# Reading a minibinder's interface with an IS3/IS911 family transposase

The target is a bacterial IS3/IS911 family transposase protein.

Target sequence: MGNTRRKFSSEFKSKVVLEALKERQTLSELASLFEVHPQQITNWKKEFMEKSAQIFELKSVGKSSVEEQEKEFLYAQIGQQKVEIEFLKKKWHQIQASNKGVK

Starting binder: SEMVRLANEQLAELDELLNDLVDAYRAGLGGTARQKRELRREIRAATRKVRRLKRLIRRVDRRIARNEQAAAAHN

Predicted structure:
């Protein structure tokens, strides 16, 4: 039925999953906000949970100094904040575009 | 160190994105008062998170500098 397959960036999928994990909005509300099917959000959340444990397993294999571990954490946090800010810019742009017919 | 330098470059890019967001927010005339208040709150939260990242990077930088000074004093 849905013939069209959309490609979603990894940053977009991460944003959707993180919003879902905050539990401030229902699955239906998130699906409407992000314009993705509710089942797609459920699938991404499941994949995130399954693969997040693997990240910790890989970490135990490598020899990392405390400074290198802090670097990796800070770099990931910076990347996540870039995606968050881009999302807020897009959200604001959509508000501006949709309110042209409203006083 | 090199890792702090790279993080500071990424922080500068992050600051530019945040400033662009703030400018776009201030220039926009559309949106209900509720939409404006909600986005303003999210911008404030993002600003606090960026400040926290800056503090964390400064803390790592001080630790590295202290360790380098200790190694140099061993001469």
């Amino acid at each position: 039925m849905g013939n069209t397959r959309r490609k979603f960036s990894s940053e977009f999928k991460s944003k959707v999953v993180l919003e879902a994990l905050k539990e401030r909005q229902t699955l239906s509300e998130l699906a409407s906000l992000f314009e993705v099917h509710p089942q797609q959000i459920t699938n991404w959340k499941k994949e995130f949970m399954e693969k997040s444990a693997q990240i910790f397993e890989l970490k135990s294999v490598g020899k990392s100094s405390v400074e290198e571990q802090e670097k990796e954490f800070l770099y990931a946090q910076i990347g996540q904040q870039k995606v968050e800010i881009e999302f807020l810019k897009k959200k604001w742009h959509q508000i501006q575009a949709s309110n042209k017919g409203v006083k | 160190s090199e890792m702090v330098r790279l993080a500071n470059e990424q922080l500068a890019e992050l600051d530019e994105l945040l400033n662009d967001l703030v400018d776009a927010y201030r220039a926009g005339l559309g949106g209900t008062a509720r939409q404006k208040r909600e986005l303003r709150r999210e911008i404030r939260a993002a600003t606090r998170k960026v400040r926290r990242l800056k503090r964390l990077i400064r803390r790592v930088d001080r630790r590295i500098a202290r360790n380098e000074q200790a190694a140099a004093a061993h001469n």

All structures and outcomes here come from computer prediction, and none has been confirmed by experiment.

## 1. E13R

E13, in the binder's first helix, forms a salt bridge with target K82. With its charge reversed, the mutant ranks about level with the starting design, which remains the running best. R13 finds no lasting partner, so the bridge seems dispensable in this pose.

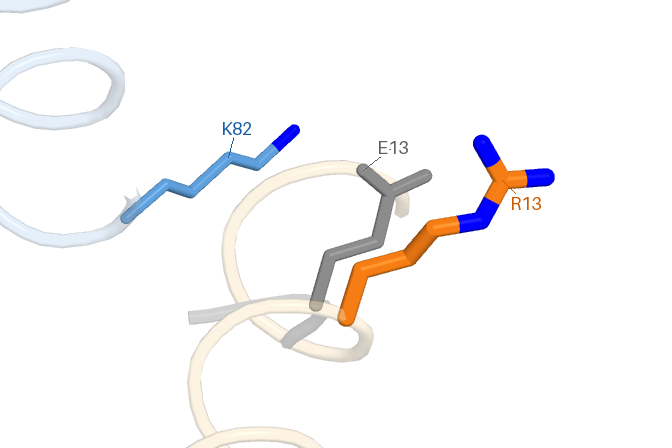
E13R beside target K82, with the old side chain in gray, the new one in orange and target residues in blue. Throughout, dashed lines are the polar contacts of just the one model drawn; the text follows the consensus of the predictions, so the two can differ.

## 2. L56F

Binder L56, in the second helix, rests against target L74. Computed binding is essentially unchanged with phenylalanine, and leucine stays. The ring reaches target E70 and F73 as well as L74, while binder E42 loses its salt bridge to target K91. There appears to be room for a larger hydrophobic group, but no net reward.

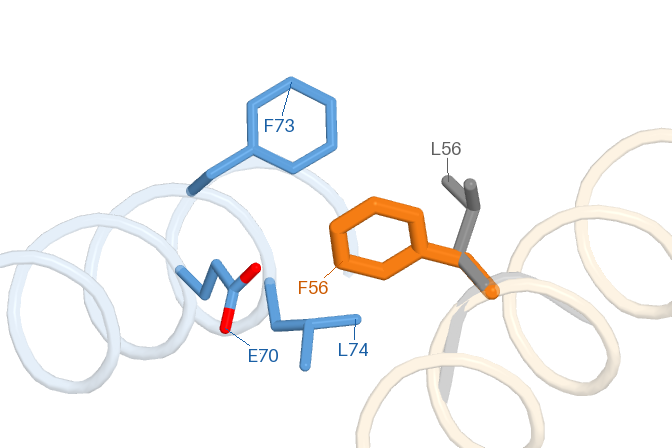
L56F with target E70, F73 and L74, the old binder overlaid on the new pose.

## 3. Q35Y/K36R/A46Q

In the binder's second helix, Q35 lies against target I95, K36 lies against W92, and A46 grazes Q81 and I85. The mutant is predicted to bind far worse and is dropped. It cannot be placed reliably on the target. All three side chains grow, so crowding is plausible, but no single replacement can be blamed.

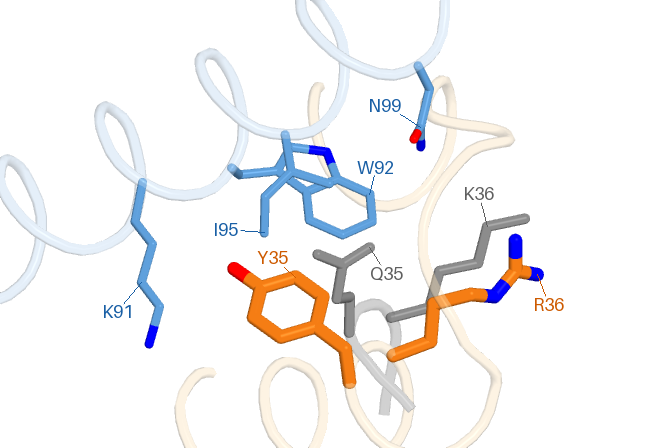
Q35Y and K36R with target K91, W92, I95 and N99.

## 4. Q10F

Binder Q10, in the first helix, touches target I78 and hydrogen-bonds to K82. Phenylalanine is predicted to impair binding severely, so glutamine stays. The ring contacts target Y75 and I78 but cannot make the hydrogen bond, and binder V60 loses touch with target E70. The site probably prefers a slimmer, polar side chain.

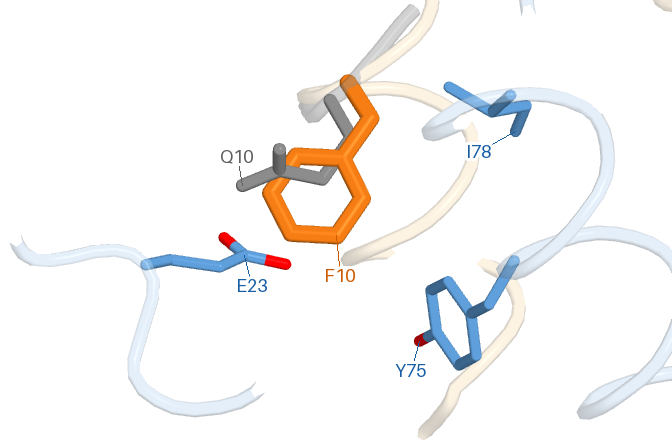
Q10F with target E23, Y75 and I78, the old binder overlaid on the new pose.

## 5. R40I

R40, in the binder's second helix, has no persistent contact with the target. This mutant ranks higher and becomes the running best.

I40 makes no lasting contact either, but the pose shifts. Binder M3 gains target L74 and I78, and binder L6 gains I78. Meanwhile, binder L11 leaves I78, and L14 leaves target Q81 and K82. The benefit may come from seating the start of the first helix on a hydrophobic patch, though the contacts do not explain how position 40 causes the move.

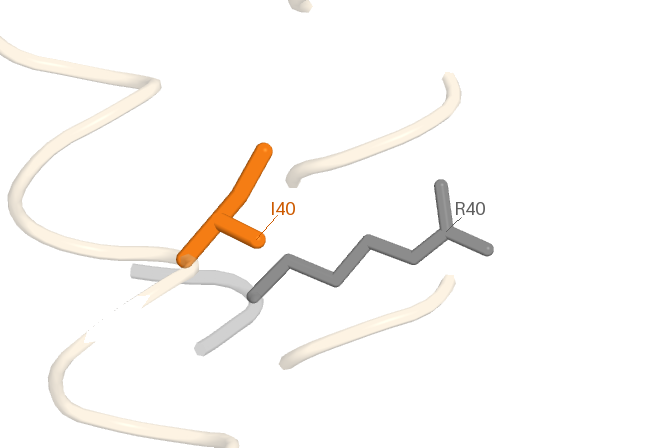
R40I, with no target residue near enough to be drawn.

## 6. M3Q

Binder M3 now nestles against target L74, Y75 and I78. Computed binding goes down sharply with glutamine, and methionine is retained. No dependable pose emerges for the mutant. The two side chains are similar in length, which suggests that this patch needs methionine's nonpolar character and suits an amide poorly.

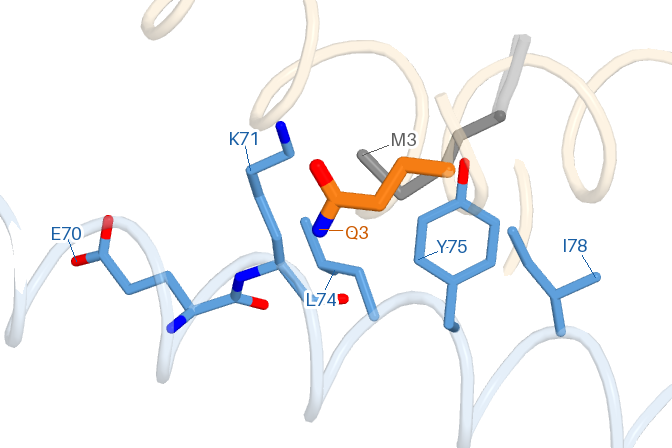
M3Q overlaid on the earlier design's pose, with target E70, K71, L74, Y75 and I78.

## 7. E13Q/D20E/G30N

In the running best, E13 forms salt bridges with target K82 and K89 and sits near the like-charged E86. Binder D20 brushes target W92, and loop residue G30 skims W92, I95, Q96 and N99. The mutant ranks far lower and is set aside.

Q13 hydrogen-bonds to target K82, E20 pairs with K89, and the backbone of N30 bonds to Q96 and N99. However, the pose shifts and binder M3 loses target L74, Y75 and I78. The new polar contacts probably cannot make up for that patch, though which replacement drives the shift is unknown.

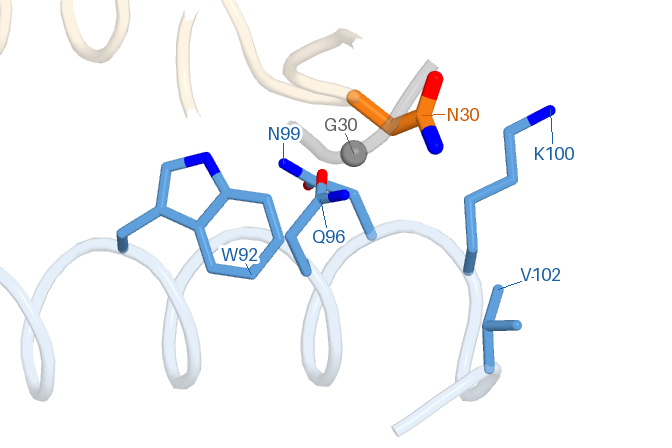
G30N with target W92, Q96, N99, K100 and V102.

## 8. E13I/L17K/G31A

Binder E13 pairs with target K82 and K89, and L17 lies against L88, K89 and W92. G31, in the binder's loop, only grazes target I95 and N99. Together the replacements are predicted to impair binding greatly, and none is kept. The mutant's placement is uncertain. Removing an acid and putting lysine on a largely nonpolar surface beside target K89 could both be costly, but their effects are not separated.

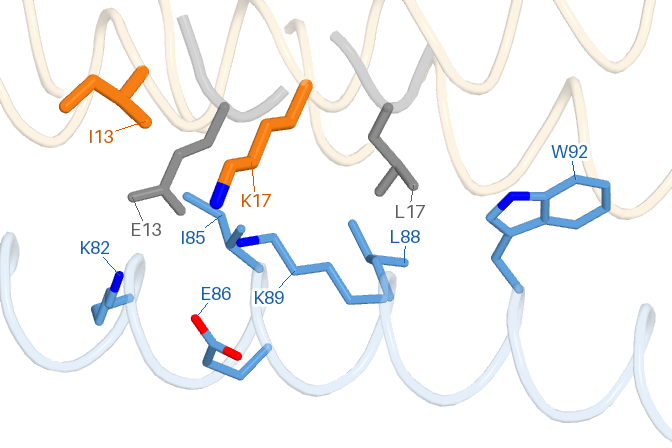
L17K and E13I overlaid on the earlier design's pose, with target K82, I85, E86, L88, K89 and W92.

## 9. E13Y/A24F/G30T

Besides E13 with its salt bridges, this mutant alters binder A24, which touches target W92, and G30, which skims the stretch from W92 to N99. It is predicted to bind much worse, leaving the running best in place. No trustworthy pose is found. Phenylalanine may be too large beside W92, or the loop may need glycine's flexibility. E13 could also matter more since the pose shifted, but it has not been changed alone in this pose.

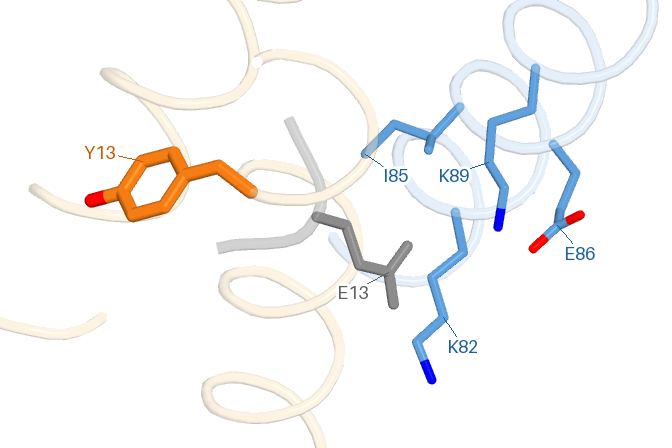
E13Y with target K82, I85, E86 and K89.

## 10. L6R/I43R/N67H

Binder L6 contacts target I78. In the binder's second helix, I43 lightly touches target L88, while N67 rests on K63 and hydrogen-bonds to E67. Computed binding goes down steeply, and the mutant is discarded. With no reliable pose, the cause stays open. One candidate is R43, which puts a charge where a hydrophobic side chain may support the binder's own fold.

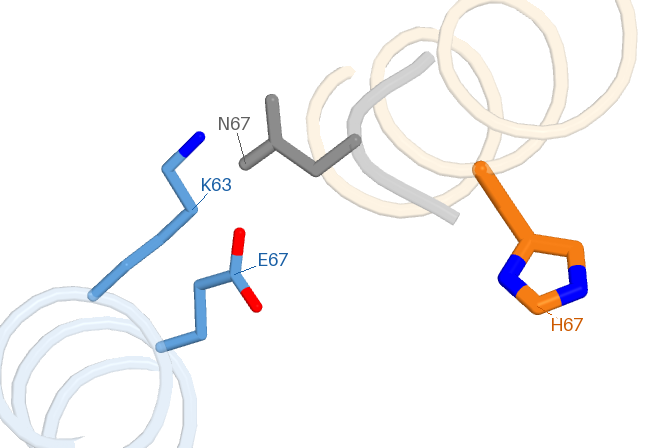
N67H overlaid on the earlier design's pose, with target K63 and E67.

## 11. D20N

D20, in the binder's first helix, makes only glancing contact with target W92. The mutant ranks far below the running best, so aspartate stays. N20 has no stable partner, and binder K36 loses its contact with W92. These small differences do not explain so large a drop, although the lost negative charge may matter near the target's lysines.

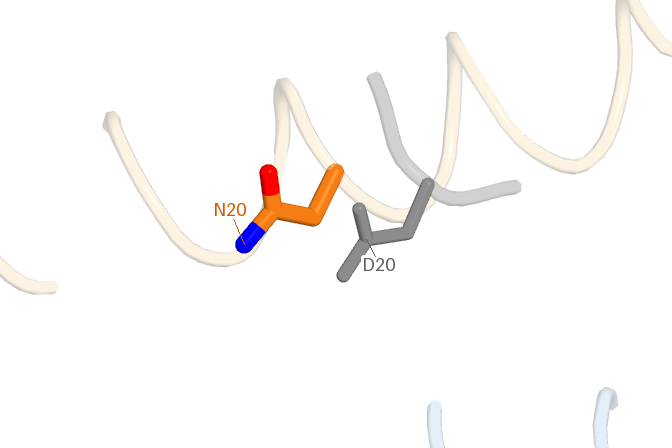
D20N, the old binder overlaid on the new pose, with no target residue near enough to be drawn.

## 12. L21V/K36M/D61E

Binder L21 and K36 contact target W92 from different helices, while D61 has no regular partner on the target. The combination is predicted to improve binding and becomes the running best, with R40I still in place.

V21 and M36 both keep contact with W92, E61 still has no partner, and binder Q35 loosens its contact with target I95. Uncharged methionine plausibly suits the tryptophan ring better than lysine does, but the gain belongs to the three replacements together.

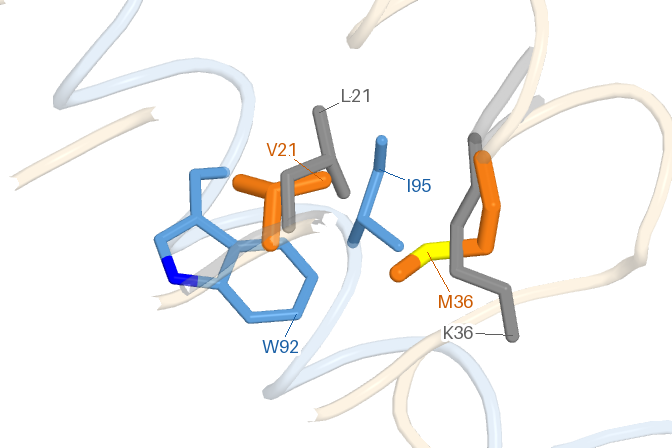
K36M and L21V with target W92 and I95.

## 13. G31S/L53D/R63D

G31, in the binder's loop, brushes target I95, G101 and V102. Binder L53 sits against target Q77 and I78, and binder R63 forms a salt bridge with E70. The mutant is predicted to bind worse and is not carried forward.

S31 and D63 have no lasting contacts, and D53 just grazes Q77, although binder T32 gains a hydrogen bond to target N99. Trading leucine for a short acid beside hydrophobic I78 is a likely cost, as is losing the salt bridge.

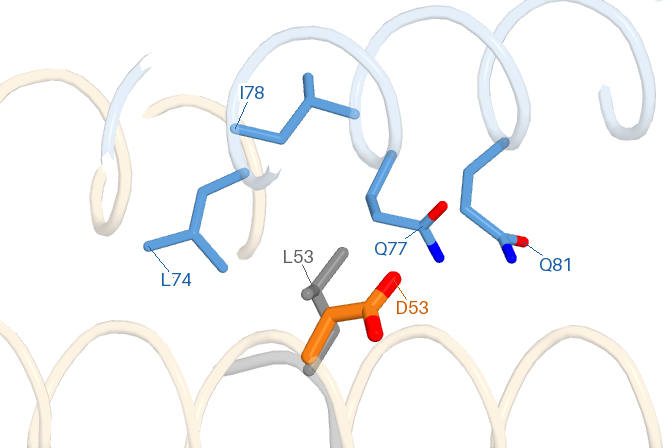
L53D with target L74, Q77, I78 and Q81.

## 14. R63Q

Here binder R63, the partner of target E70, is replaced alone. The ranking hardly moves, and arginine stays. Q63 makes no persistent contact, so this bridge seems to contribute little. That points toward L53D as the trouble in the previous mutant, although G31S or an acid at position 63 could also have contributed.

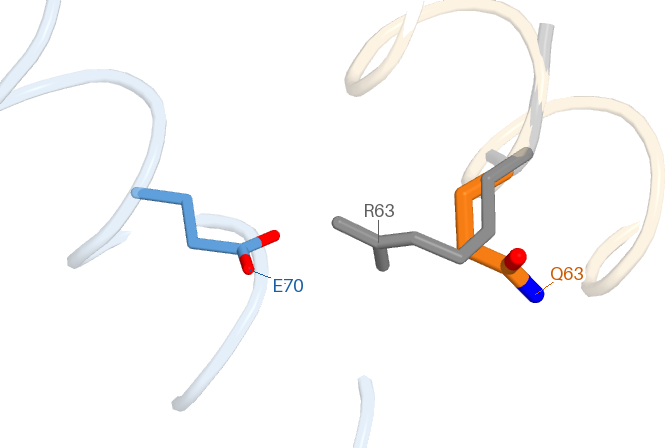
R63Q with target E70.

## 15. L6R/T32G/Q35E

Binder L6 lies against target Y75 and I78, loop residue T32 touches V102, and Q35 grazes I95. The mutant is predicted to bind about as well as the running best and is not adopted.

R6 keeps leucine's contacts, presumably through the nonpolar part of its side chain. G32 only skims target N99, but E35 rests on I95, and binder M36 and L39 gain target I95 and L88, respectively. Since L6R is tolerated here, I43R and N67H become likelier suspects in mutant 10, though the background differs.

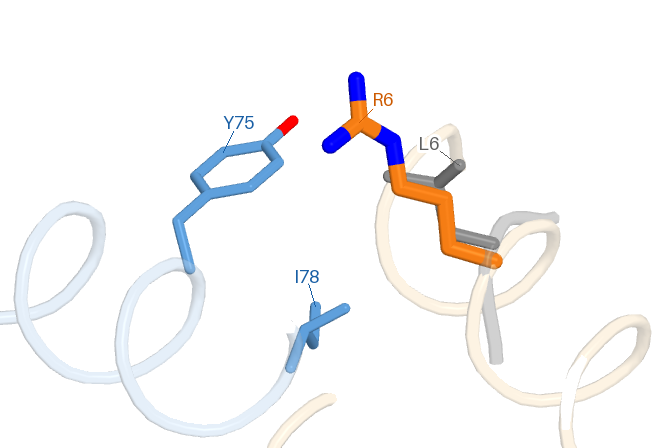
L6R with target Y75 and I78.

## 16. I64L

I64, late in the binder's second helix, contacts target E67. Computed binding holds steady with leucine, and the running best stands. L64 keeps that contact. Elsewhere, the backbone of binder G30 gains a hydrogen bond to target N99, and binder V60 loses target E70. Either isomer seems to fit this edge of the interface.

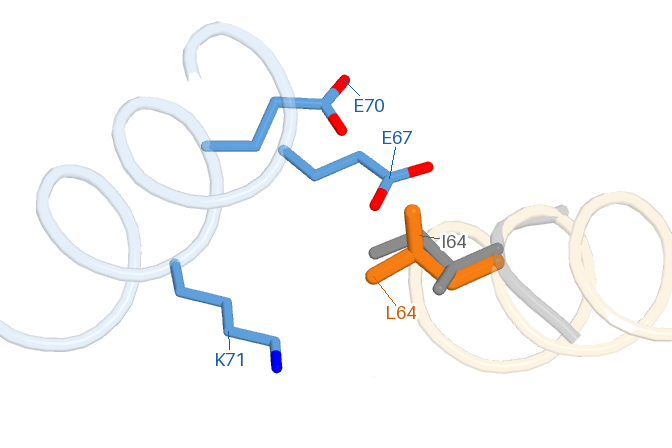
I64L with target E67, E70 and K71.

## 17. E38R

E38, in the binder's second helix, only just reaches target K91. Reversing its charge makes little difference to the ranking, so glutamate stays. R38 has no steady partner, and binder E42 loses contact with target L88. Position 38 is probably too peripheral for its charge to count for much.

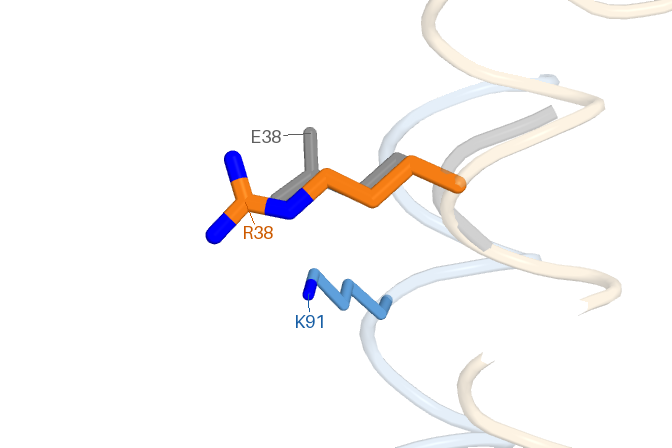
E38R with target K91.

## What the predictions favor

The best design is mutant 12, carrying L21V/K36M/R40I/D61E. It ranks far higher than the starting design, and its interface is modelled with confidence.

Final binder: SEMVRLANEQLAELDELLNDVVDAYRAGLGGTARQMRELIREIRAATRKVRRLKRLIRRVERRIARNEQAAAAHN

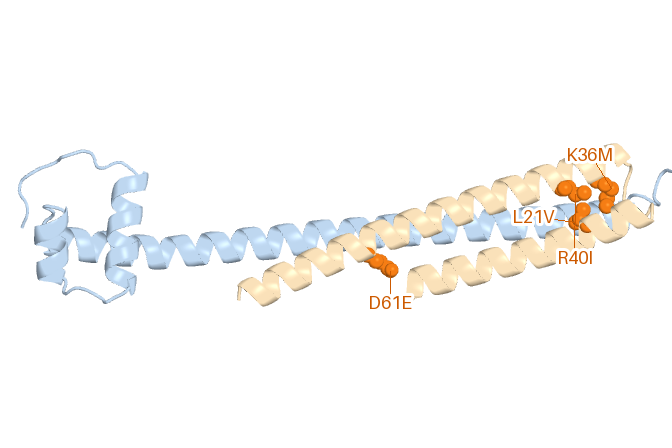
The final complex, with the target in pale blue, the binder in pale orange and side chains that differ from the start as orange spheres.

The predictions favor two binder helices covering the nonpolar stripe along a target helix. At one end, target L74, Y75 and I78 are covered by binder M3, L6, L53, L56 and I57. The clearest requirement is a nonpolar side chain at position 3. Leucine at 53 also looks worth keeping, whereas 56 accepts phenylalanine and 6 can accommodate arginine.

Further along, binder L14 meets target I85, and L17, V21, A24, M36 and L39 gather around target W92. Small to medium hydrophobic side chains appear to suit this region. The predictions also favor polar Q10 near target I78 and Q81, acidic D20, and isoleucine over arginine at 40, although the last two make little direct contact.

Binder E13, E42, K49 and R63 supply salt bridges, but the one from R63 appears expendable, and E13's was too in the starting pose. The replacements to avoid are an amide at 3 or 20 and a phenylalanine ring at 10. On weaker evidence from combined mutants, charges at 17, 43 or 53 and bulky rings beside target W92 are also disfavored.